Substitutions in a helical minibinder against a cupin domain

The starting design is a helical minibinder that rests its first and third helices against a cupin type-2 domain-containing protein from Ilumatobacteraceae. All structures and binding changes here are computed predictions, not measurements.

Target sequence: MKEELMTITENPTGKKFWFDSFLMEVLVSAADTDGSLSVCKQTHRAGYGTPVHVHEREDQTLFVLEGTITAWLDPMGDRVEKVVDAGEGVFLPRGVPHAFRVEADSKLLEINTPGGFEGFHIAAGEPALHDGLPEPSAPDIEKLMRHGADYACQVQGPPVGAN

Starting design: MSEEEEEEEEEEREEVEEFVMEVGRRLSKLEKDKDISDEDFNKKHKKLEDELNELYKKYPKMPPLLEFLAYAMQVVKERRKKLLQ

Predicted complex (target, then binder):
């Protein structure tokens, strides 16, 4: 008996998704690289902030193409802050909680080593209906925690500086 | 940290996670209910806030995951106000 296809039945390379309040395009998938890495382009409006969360499977590198983000490592402990402008990157090691906030409308690359985390954004998001950004939405914490468990990603707290 | 303290923290974490999952699900359902009246929305939202506040009394140092749920509750409320304008 042939087993079922993986959780992603088609290679997602070249497809666009809405997740939370941003647009993600999969440029290079884990399927392309036999799992060694993935590269996704994200488009953000200013003011977006991730929750504090941790990846247990992959290291993450963010490279800013346009705009500016602020990234934090260990934000609930020995907080380390880096402002990342266009042309710059930041390394977010696995096992260390992190978050980022978009300071100006931005485009960035999310590079995961190994690949596979794009599956979380796909599973917890939806195919984009157009090339623009989705309407902003409130965090769906149950969905983030449920799908995060499948991808060894744990949400731990609100965005840095949220009131 | 003693073994008793570790077990107590794990029990607290489990209780907080279960609460956040349950209340978070109800909050998401409330946000997506397009036919709900303002009065019923406010009642349901208030009930969720009251449940959160009761858990804060039990855990006065406010675990960060509860802070995230509080944040999400506020965002849902603010977005409802914008839709009414």
């Amino acid at each position: 008996m042939k087993e079922e296809l993986m959780t992603i039945t088609e290679n997602p390379t070249g497809k666009k998704f809405w997740f939370d309040s941003f647009l993600m395009e999969v440029l290079v998938s884990a399927a392309d690289t036999d799992g060694s890495l993935s590269v996704c382009k994200q488009t953000h409006r200013a003011g977006y902030g991730t929750p504090v969360h941790v990846h247990e499977r992959e290291d993450q590198t963010l490279f800013v193409l346009e705009g500016t983000i602020t990234a934090w490592l260990d934000p609930m402990g020995d907080r380390v802050e880096k402002v990342v402008d266009a042309g710059e990157g930041v390394f977010l090691p696995r096992g260390v909680p992190h978050a980022f906030r978009v300071e100006a409308d931005s485009k960035l690359l999310e590079i995961n080593t190994p690949g596979g985390f794009e599956g979380f954004h796909i599973a917890a998001g939806e195919p984009a209906l157009h090339d623009g950004l989705p309407e902003p939405s409130a965090p769906d914490i149950e969905k983030l925690m449920r799908h995060g468990a499948d991808y060894a990603c744990q949400v731990q707290g609100p965005p840095v500086g949220a009131n | 940290m003693s073994e008793e303290e570790e077990e107590e923290e794990e029990e607290e974490r489990e209780e907080v996670e279960e609460f956040v999952m349950e209340v978070g699900r109800r909050l998401s359902k409330l946000e997506k209910d397009k036919d709900i009246s303002d009065e019923d929305f406010n009642k349901k939202h208030k009930k969720l806030e009251d449940e959160l506040n009761e858990l804060y009394k039990k855990y006065p140092k406010m675990p960060p995951l509860l802070e995230f749920l509080a944040y999400a509750m506020q965002v849902v409320k603010e977005r409802r106000k914008k839709l009414l304008q």

Binder helix 1 runs along a short target helix carrying I141, E142 and M145, and reaches D140 just before it. From binder helix 3, L65 and F68 meet that helix and the target's V155 to P159 stretch, while Y71, A72, V75 and R79 follow the target's P136 to P139 loop.

Each step alters the binder and is compared with the reference, the best design so far. Residues numbered above 85 belong to the target, as do P51 and M76.

Step 1. What is the likely effect of L65Q?

Prediction: Likely a large loss in binding. Binder L65 lies against target M145 and V155, and its backbone hydrogen-bonds to that of Q156. Glutamine keeps only the M145 contact, and the binder shifts. A polar amide is probably a poor replacement for leucine between these greasy side chains.

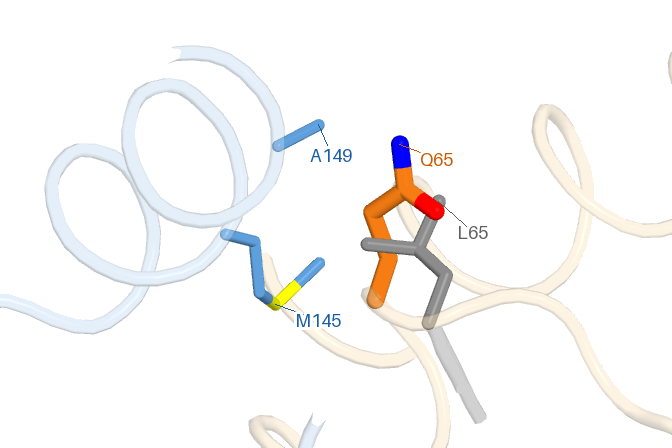
L65Q near target M145 and A149, with the old binder laid onto the new pose; the old side chain is gray, the new one orange and the target's residues blue. Only one of the repeated predictions is pictured each time, with dashes for its possible hydrogen bonds; only those that persist from model to model count as bonds in the text.

Step 2. Would F68I strengthen how the binder grips the target?

Prediction: No, the modelled grip is far weaker. Binder F68 fills a hydrophobic pocket lined by target P51, P139, I141, L144, V155 and G157 to P159. Isoleucine loses P51, P139, L144 and P159, and helix 1 gives up contacts with D140 and E142. Branching close to the backbone may suit this pocket poorly.

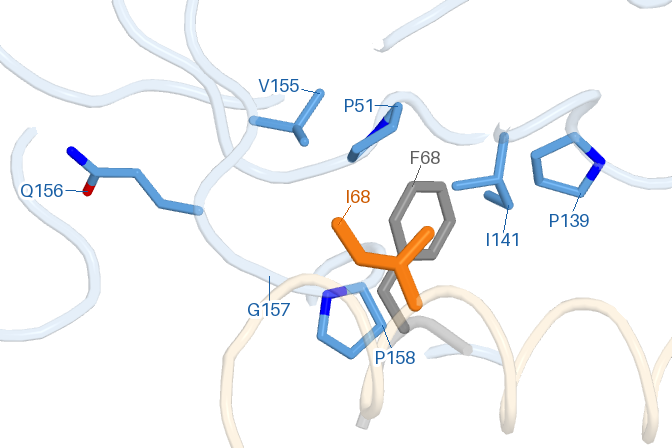
F68I among target P51, P139, I141 and V155 to P158.

Step 3. Does A72W weaken or strengthen the association with the target?

Prediction: It is expected to weaken it greatly. Binder A72 sits against target P139 and I141. Tryptophan adds A138, but binder S28 and L65 lose their hydrogen bonds and F68 leaves P139. The bulky ring probably props apart surfaces that alanine lets meet.

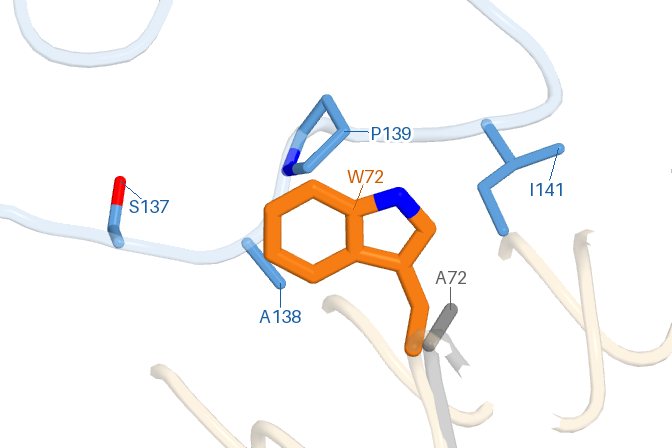
A72W beside target S137, A138, P139 and I141.

Step 4. Will the target be bound less tightly after M21V?

Prediction: No, about equally tightly in the model. Valine touches target E142 and M145 just as methionine does, so a shorter hydrophobic side chain seems sufficient here. The starting design remains the reference.

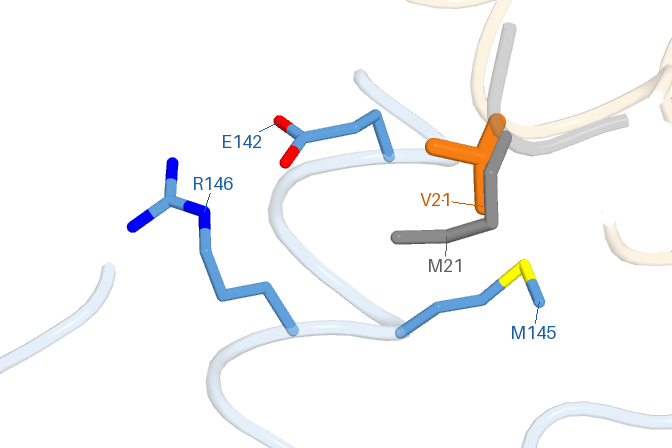
M21V with target E142, M145 and R146.

Step 5. Is there reason to worry that L69E might wreck binding?

Prediction: No, it seems to leave predicted binding alone. Binder L69 rests on target I141, which glutamate only grazes. Binder E31 also loses its hydrogen bond to A138, K32 its salt bridge to D140, and A72 its contact with I141. These losses suggest a penalty, yet none appears, and the substitution is simply left behind.

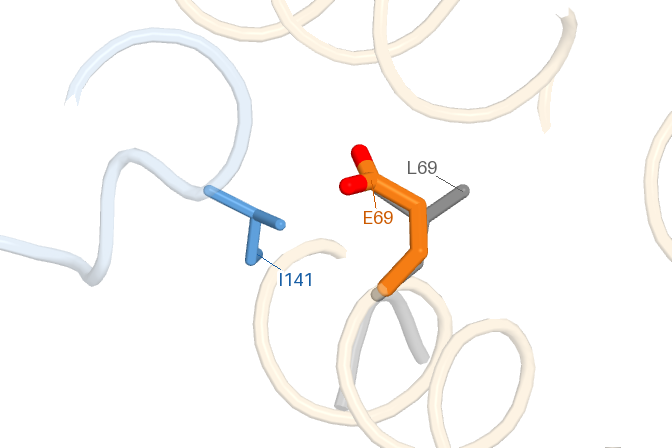
L69E next to target I141.

Step 6. What is the likely effect of G24S?

Prediction: Likely a gain in binding. Binder G24, in helix 1, hardly reaches target E142. Serine settles against I141 and E142 and hydrogen-bonds to their backbone. These residues begin a target helix, where backbone amides lack their usual partners, so a small hydroxyl plausibly caps them. The gain comes despite losing the salt bridge from binder K32 to D140, and this variant becomes the reference.

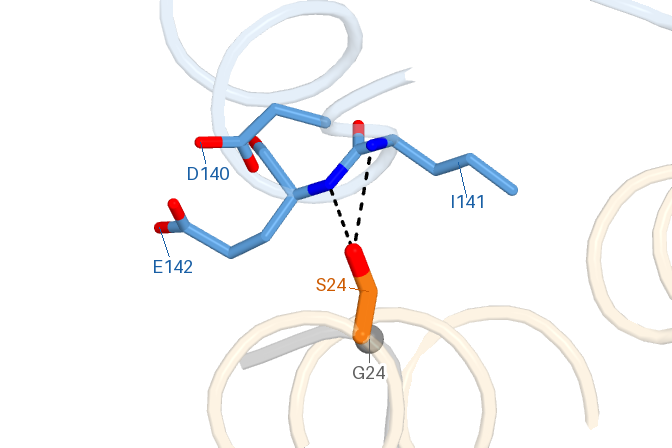
G24S with target D140, I141 and E142.

Step 7. Would E17Y+R25S strengthen the binder's grip?

Prediction: No, modelled binding stays roughly where it was. Tyrosine at binder position 17 leans on target M145 as glutamate does, and position 25 only brushes E142 whether it holds arginine or serine. Binder Y71 slips off P158. With no new partners gained, the pair is not kept.

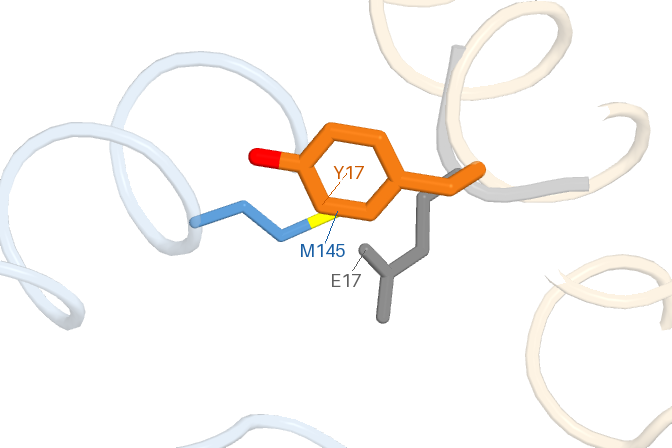
E17Y beside target M145.

Step 8. Does F68L weaken or strengthen the association?

Prediction: It is expected to do neither. Leucine gives up target P139, L144 and P159 but holds I141, V155, G157, P158 and, unlike isoleucine, P51. Elsewhere, binder E31 gains S137 and Y71 loses P158. A ring is evidently not required, and since leucine and isoleucine are the same size, shape probably separates them. The reference keeps F68.

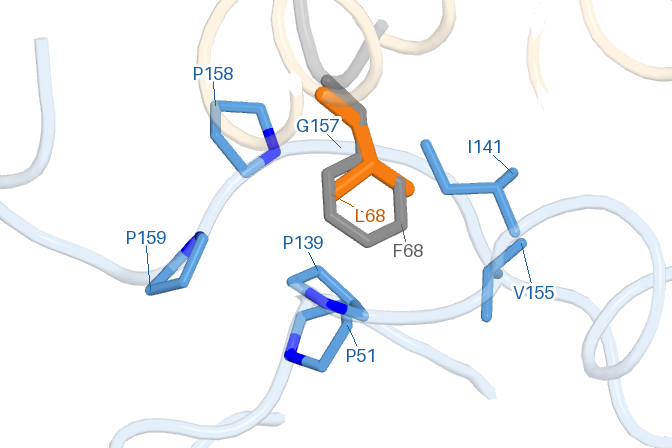
F68L among target P51, P139, I141, V155 and G157 to P159.

Step 9. Will the target be bound less tightly after P64L+L65W?

Prediction: Yes, far less tightly in the model. Binder position 64 trades target M76 for Q156. Tryptophan at 65 adds I141 and L144 to its neighbours M145 and V155, and binder V20 gains M145, but the backbone hydrogen bond to Q156 disappears. That bond is also lost with L65Q and A72W, so it may matter more than added hydrophobic contact. The effects of the two substitutions cannot be separated.

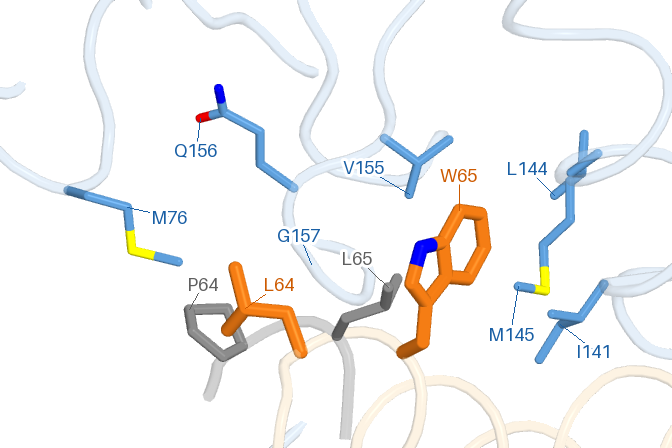
P64L+L65W with target M76, I141, L144, M145 and V155 to G157.

Step 10. Is there reason to worry that L69K might wreck binding?

Prediction: Yes, binding is predicted to worsen sharply. Where binder L69 meets target I141, lysine leaves the binder without a reliable placement, so its contacts cannot be read. Glutamate is tolerated here, so losing leucine is not the whole story. The positive charge or longer side chain may be responsible.

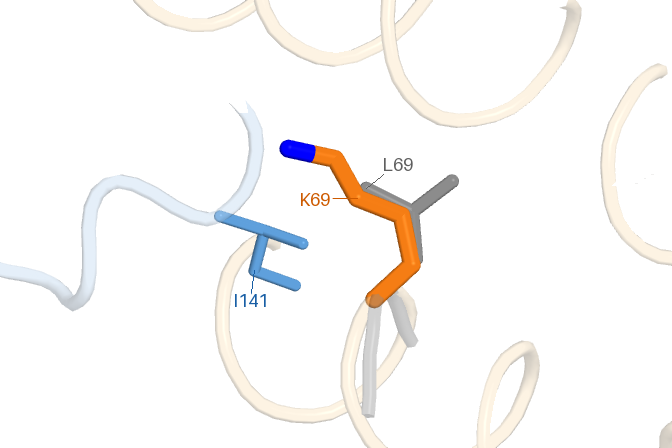
L69K and target I141.

Step 11. What is the likely effect of S24R+S28R?

Prediction: Likely a large loss in binding. In the reference, binder S24 bonds to the backbone of target I141 and E142, and S28 skims D140. Arginines might seem a match for the acidic D140 and E142, but no trustworthy arrangement emerges. Crowding and removal of the serine hydroxyl at 24 are plausible causes, though neither substitution is tested alone.

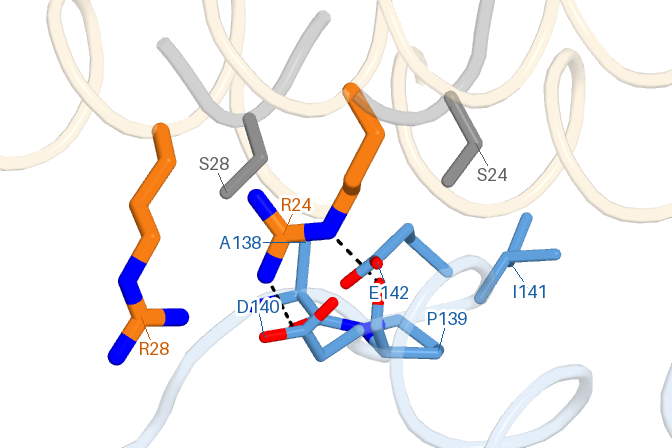
S24R+S28R with the target's A138 to E142 stretch.

Step 12. Would Y71M+R79M strengthen the binder's grip?

Prediction: No, the modelled grip is about the same. Binder Y71 spans target P139, P158, P159 and A162, whereas methionine keeps only P159. Methionine at 79 gives up arginine's hydrogen bond to the P136 backbone and lies against S137 and A138. This edge of the interface appears forgiving, and the reference is unchanged.

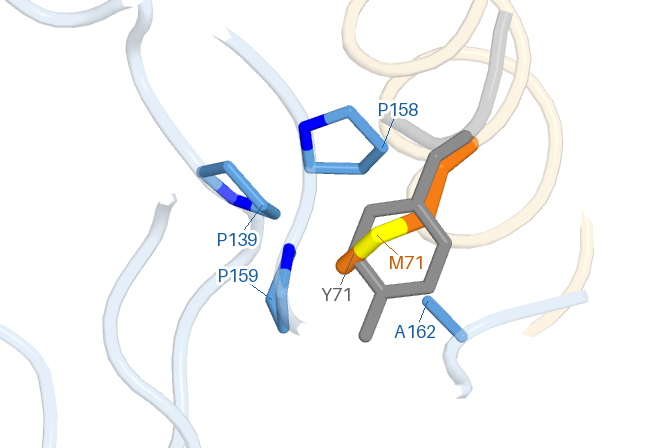
Y71M with target P139, P158, P159 and A162.

Step 13. Does L69D+A72E weaken or strengthen the association?

Prediction: It is expected to weaken it greatly. Aspartate at binder position 69 all but leaves target I141. Glutamate at 72 presses on P139 and I141, which alanine only skims in this reference, and brings its negative charge near D140. Binder E31 loses its bond to A138, while M21 gains R146 and R79 gains A138. Repulsion and crowding at 72 are reasonable suspects, but the aspartate may contribute too.

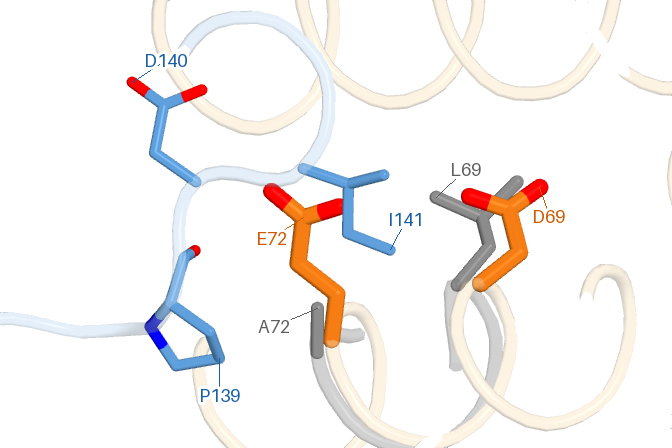
L69D+A72E with target P139, D140 and I141.

Step 14. Will the target be bound less tightly after M21Y+F68R?

Prediction: Yes, much less tightly in the model, which cannot place the binder with any certainty. The pair replaces both binder M21, against target E142 and M145, and the ring in the hydrophobic pocket. Burying arginine's charge there would probably be costly, although the tyrosine's share is unknown.

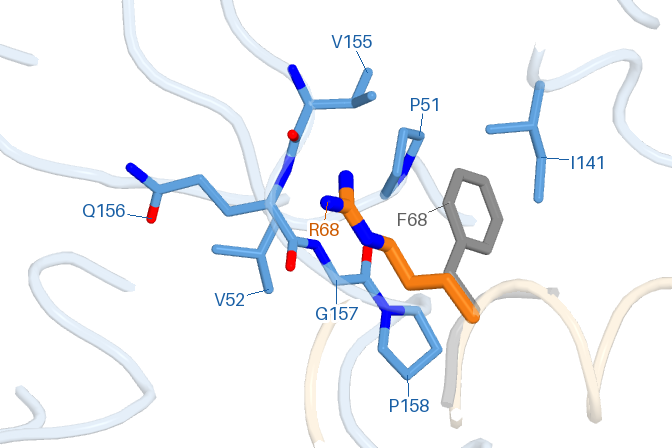
F68R among target P51, V52, I141 and V155 to P158, with the variant laid onto the earlier design's pose.

Step 15. Is there reason to worry that S28T+F68Y might wreck binding?

Prediction: No, the pair is expected to enhance it. Threonine at binder position 28 rests against target D140, which serine scarcely reaches. Tyrosine at 68 keeps all of phenylalanine's pocket contacts, while binder Y71 loses P158. A closer fit at D140 with the pocket still filled may explain the gain, but neither substitution can be credited alone. Both join G24S in the new reference.

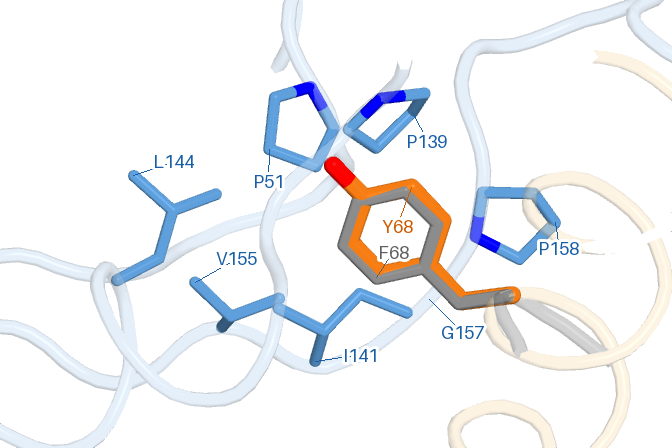
F68Y among target P51, P139, I141, L144, V155, G157 and P158.

Step 16. What is the likely effect of V16A?

Prediction: Likely no real change in binding. Neither valine nor alanine at this helix 1 position makes lasting contact with the target. Binder L65 loses target V155 and V75 loses P139 without evident cost, and V16 stays.

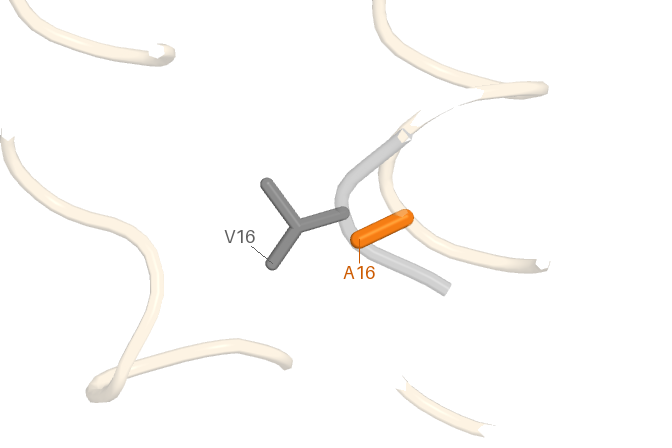
V16A, with no target residue close enough to be drawn.

Step 17. Would E6K+Q74R strengthen the binder's grip?

Prediction: No, modelled binding holds about level. Binder position 6 has no stable contact with the target with either charge. Arginine at 74 reaches further than glutamine and hydrogen-bonds to the backbone of target A162, while binder V75 loses P139. The pair is not carried forward.

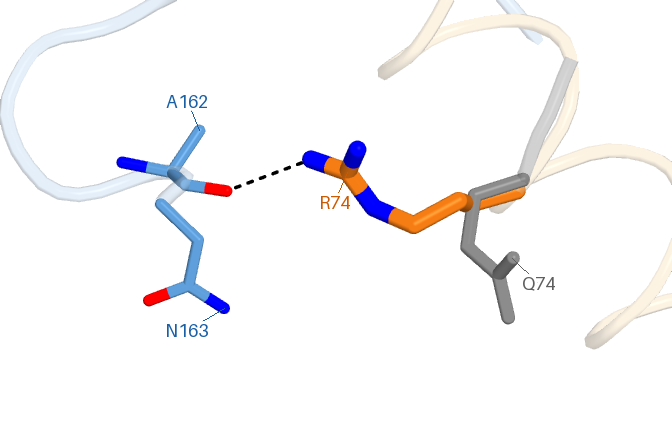
Q74R with target A162 and N163.

Step 18. Does Q74R alone weaken or strengthen the association?

Prediction: It is expected to do neither. The arginine now touches target N163 and bonds to its backbone, contacts that glutamine lacks, and binder V75 again loses P139. A bond to the target's exposed, possibly mobile tail may be worth little. The reference keeps Q74.

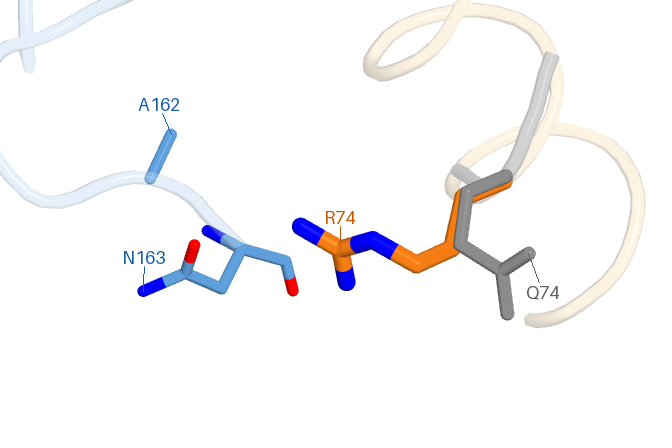
Q74R on its own with target A162 and N163.

The best design overall carries G24S+S28T+F68Y. It is predicted to bind better than the start, with a confidently modelled interface.

Final design: MSEEEEEEEEEEREEVEEFVMEVSRRLTKLEKDKDISDEDFNKKHKKLEDELNELYKKYPKMPPLLEYLAYAMQVVKERRKKLLQ

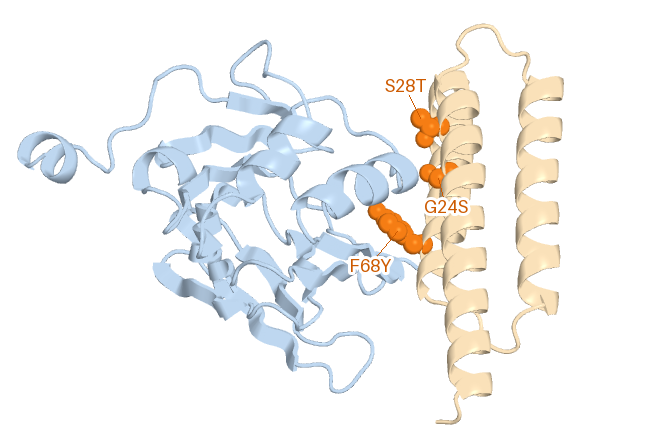
The whole final complex, with the target pale blue, the binder pale orange and the side chains that differ from the start as orange spheres.

The predictions favor an interface carried by binder positions 24, 65, 68 and 72. Position 68 needs a well-shaped, largely hydrophobic side chain for the pocket around target P51, I141 and V155: phenylalanine, leucine and tyrosine all serve, whereas isoleucine does not. Position 65 favors leucine against M145 and V155, with its backbone bonded to Q156, and position 72 favors a small residue beside P139. Serine at 24 suits the backbone of I141 and E142, and threonine at 28 accompanies tyrosine at 68 in the best design.

The predictions argue against glutamine at 65, lysine at 69 and tryptophan at 72. With less certainty, because they come from paired substitutions, they also discourage tryptophan at 65, arginine at 24, 28 or 68, and an acid at 72 near target D140. Binder positions 17, 25, 71, 74 and 79 tolerate the changes tried, as does 21 with valine, but none of these improves predicted binding.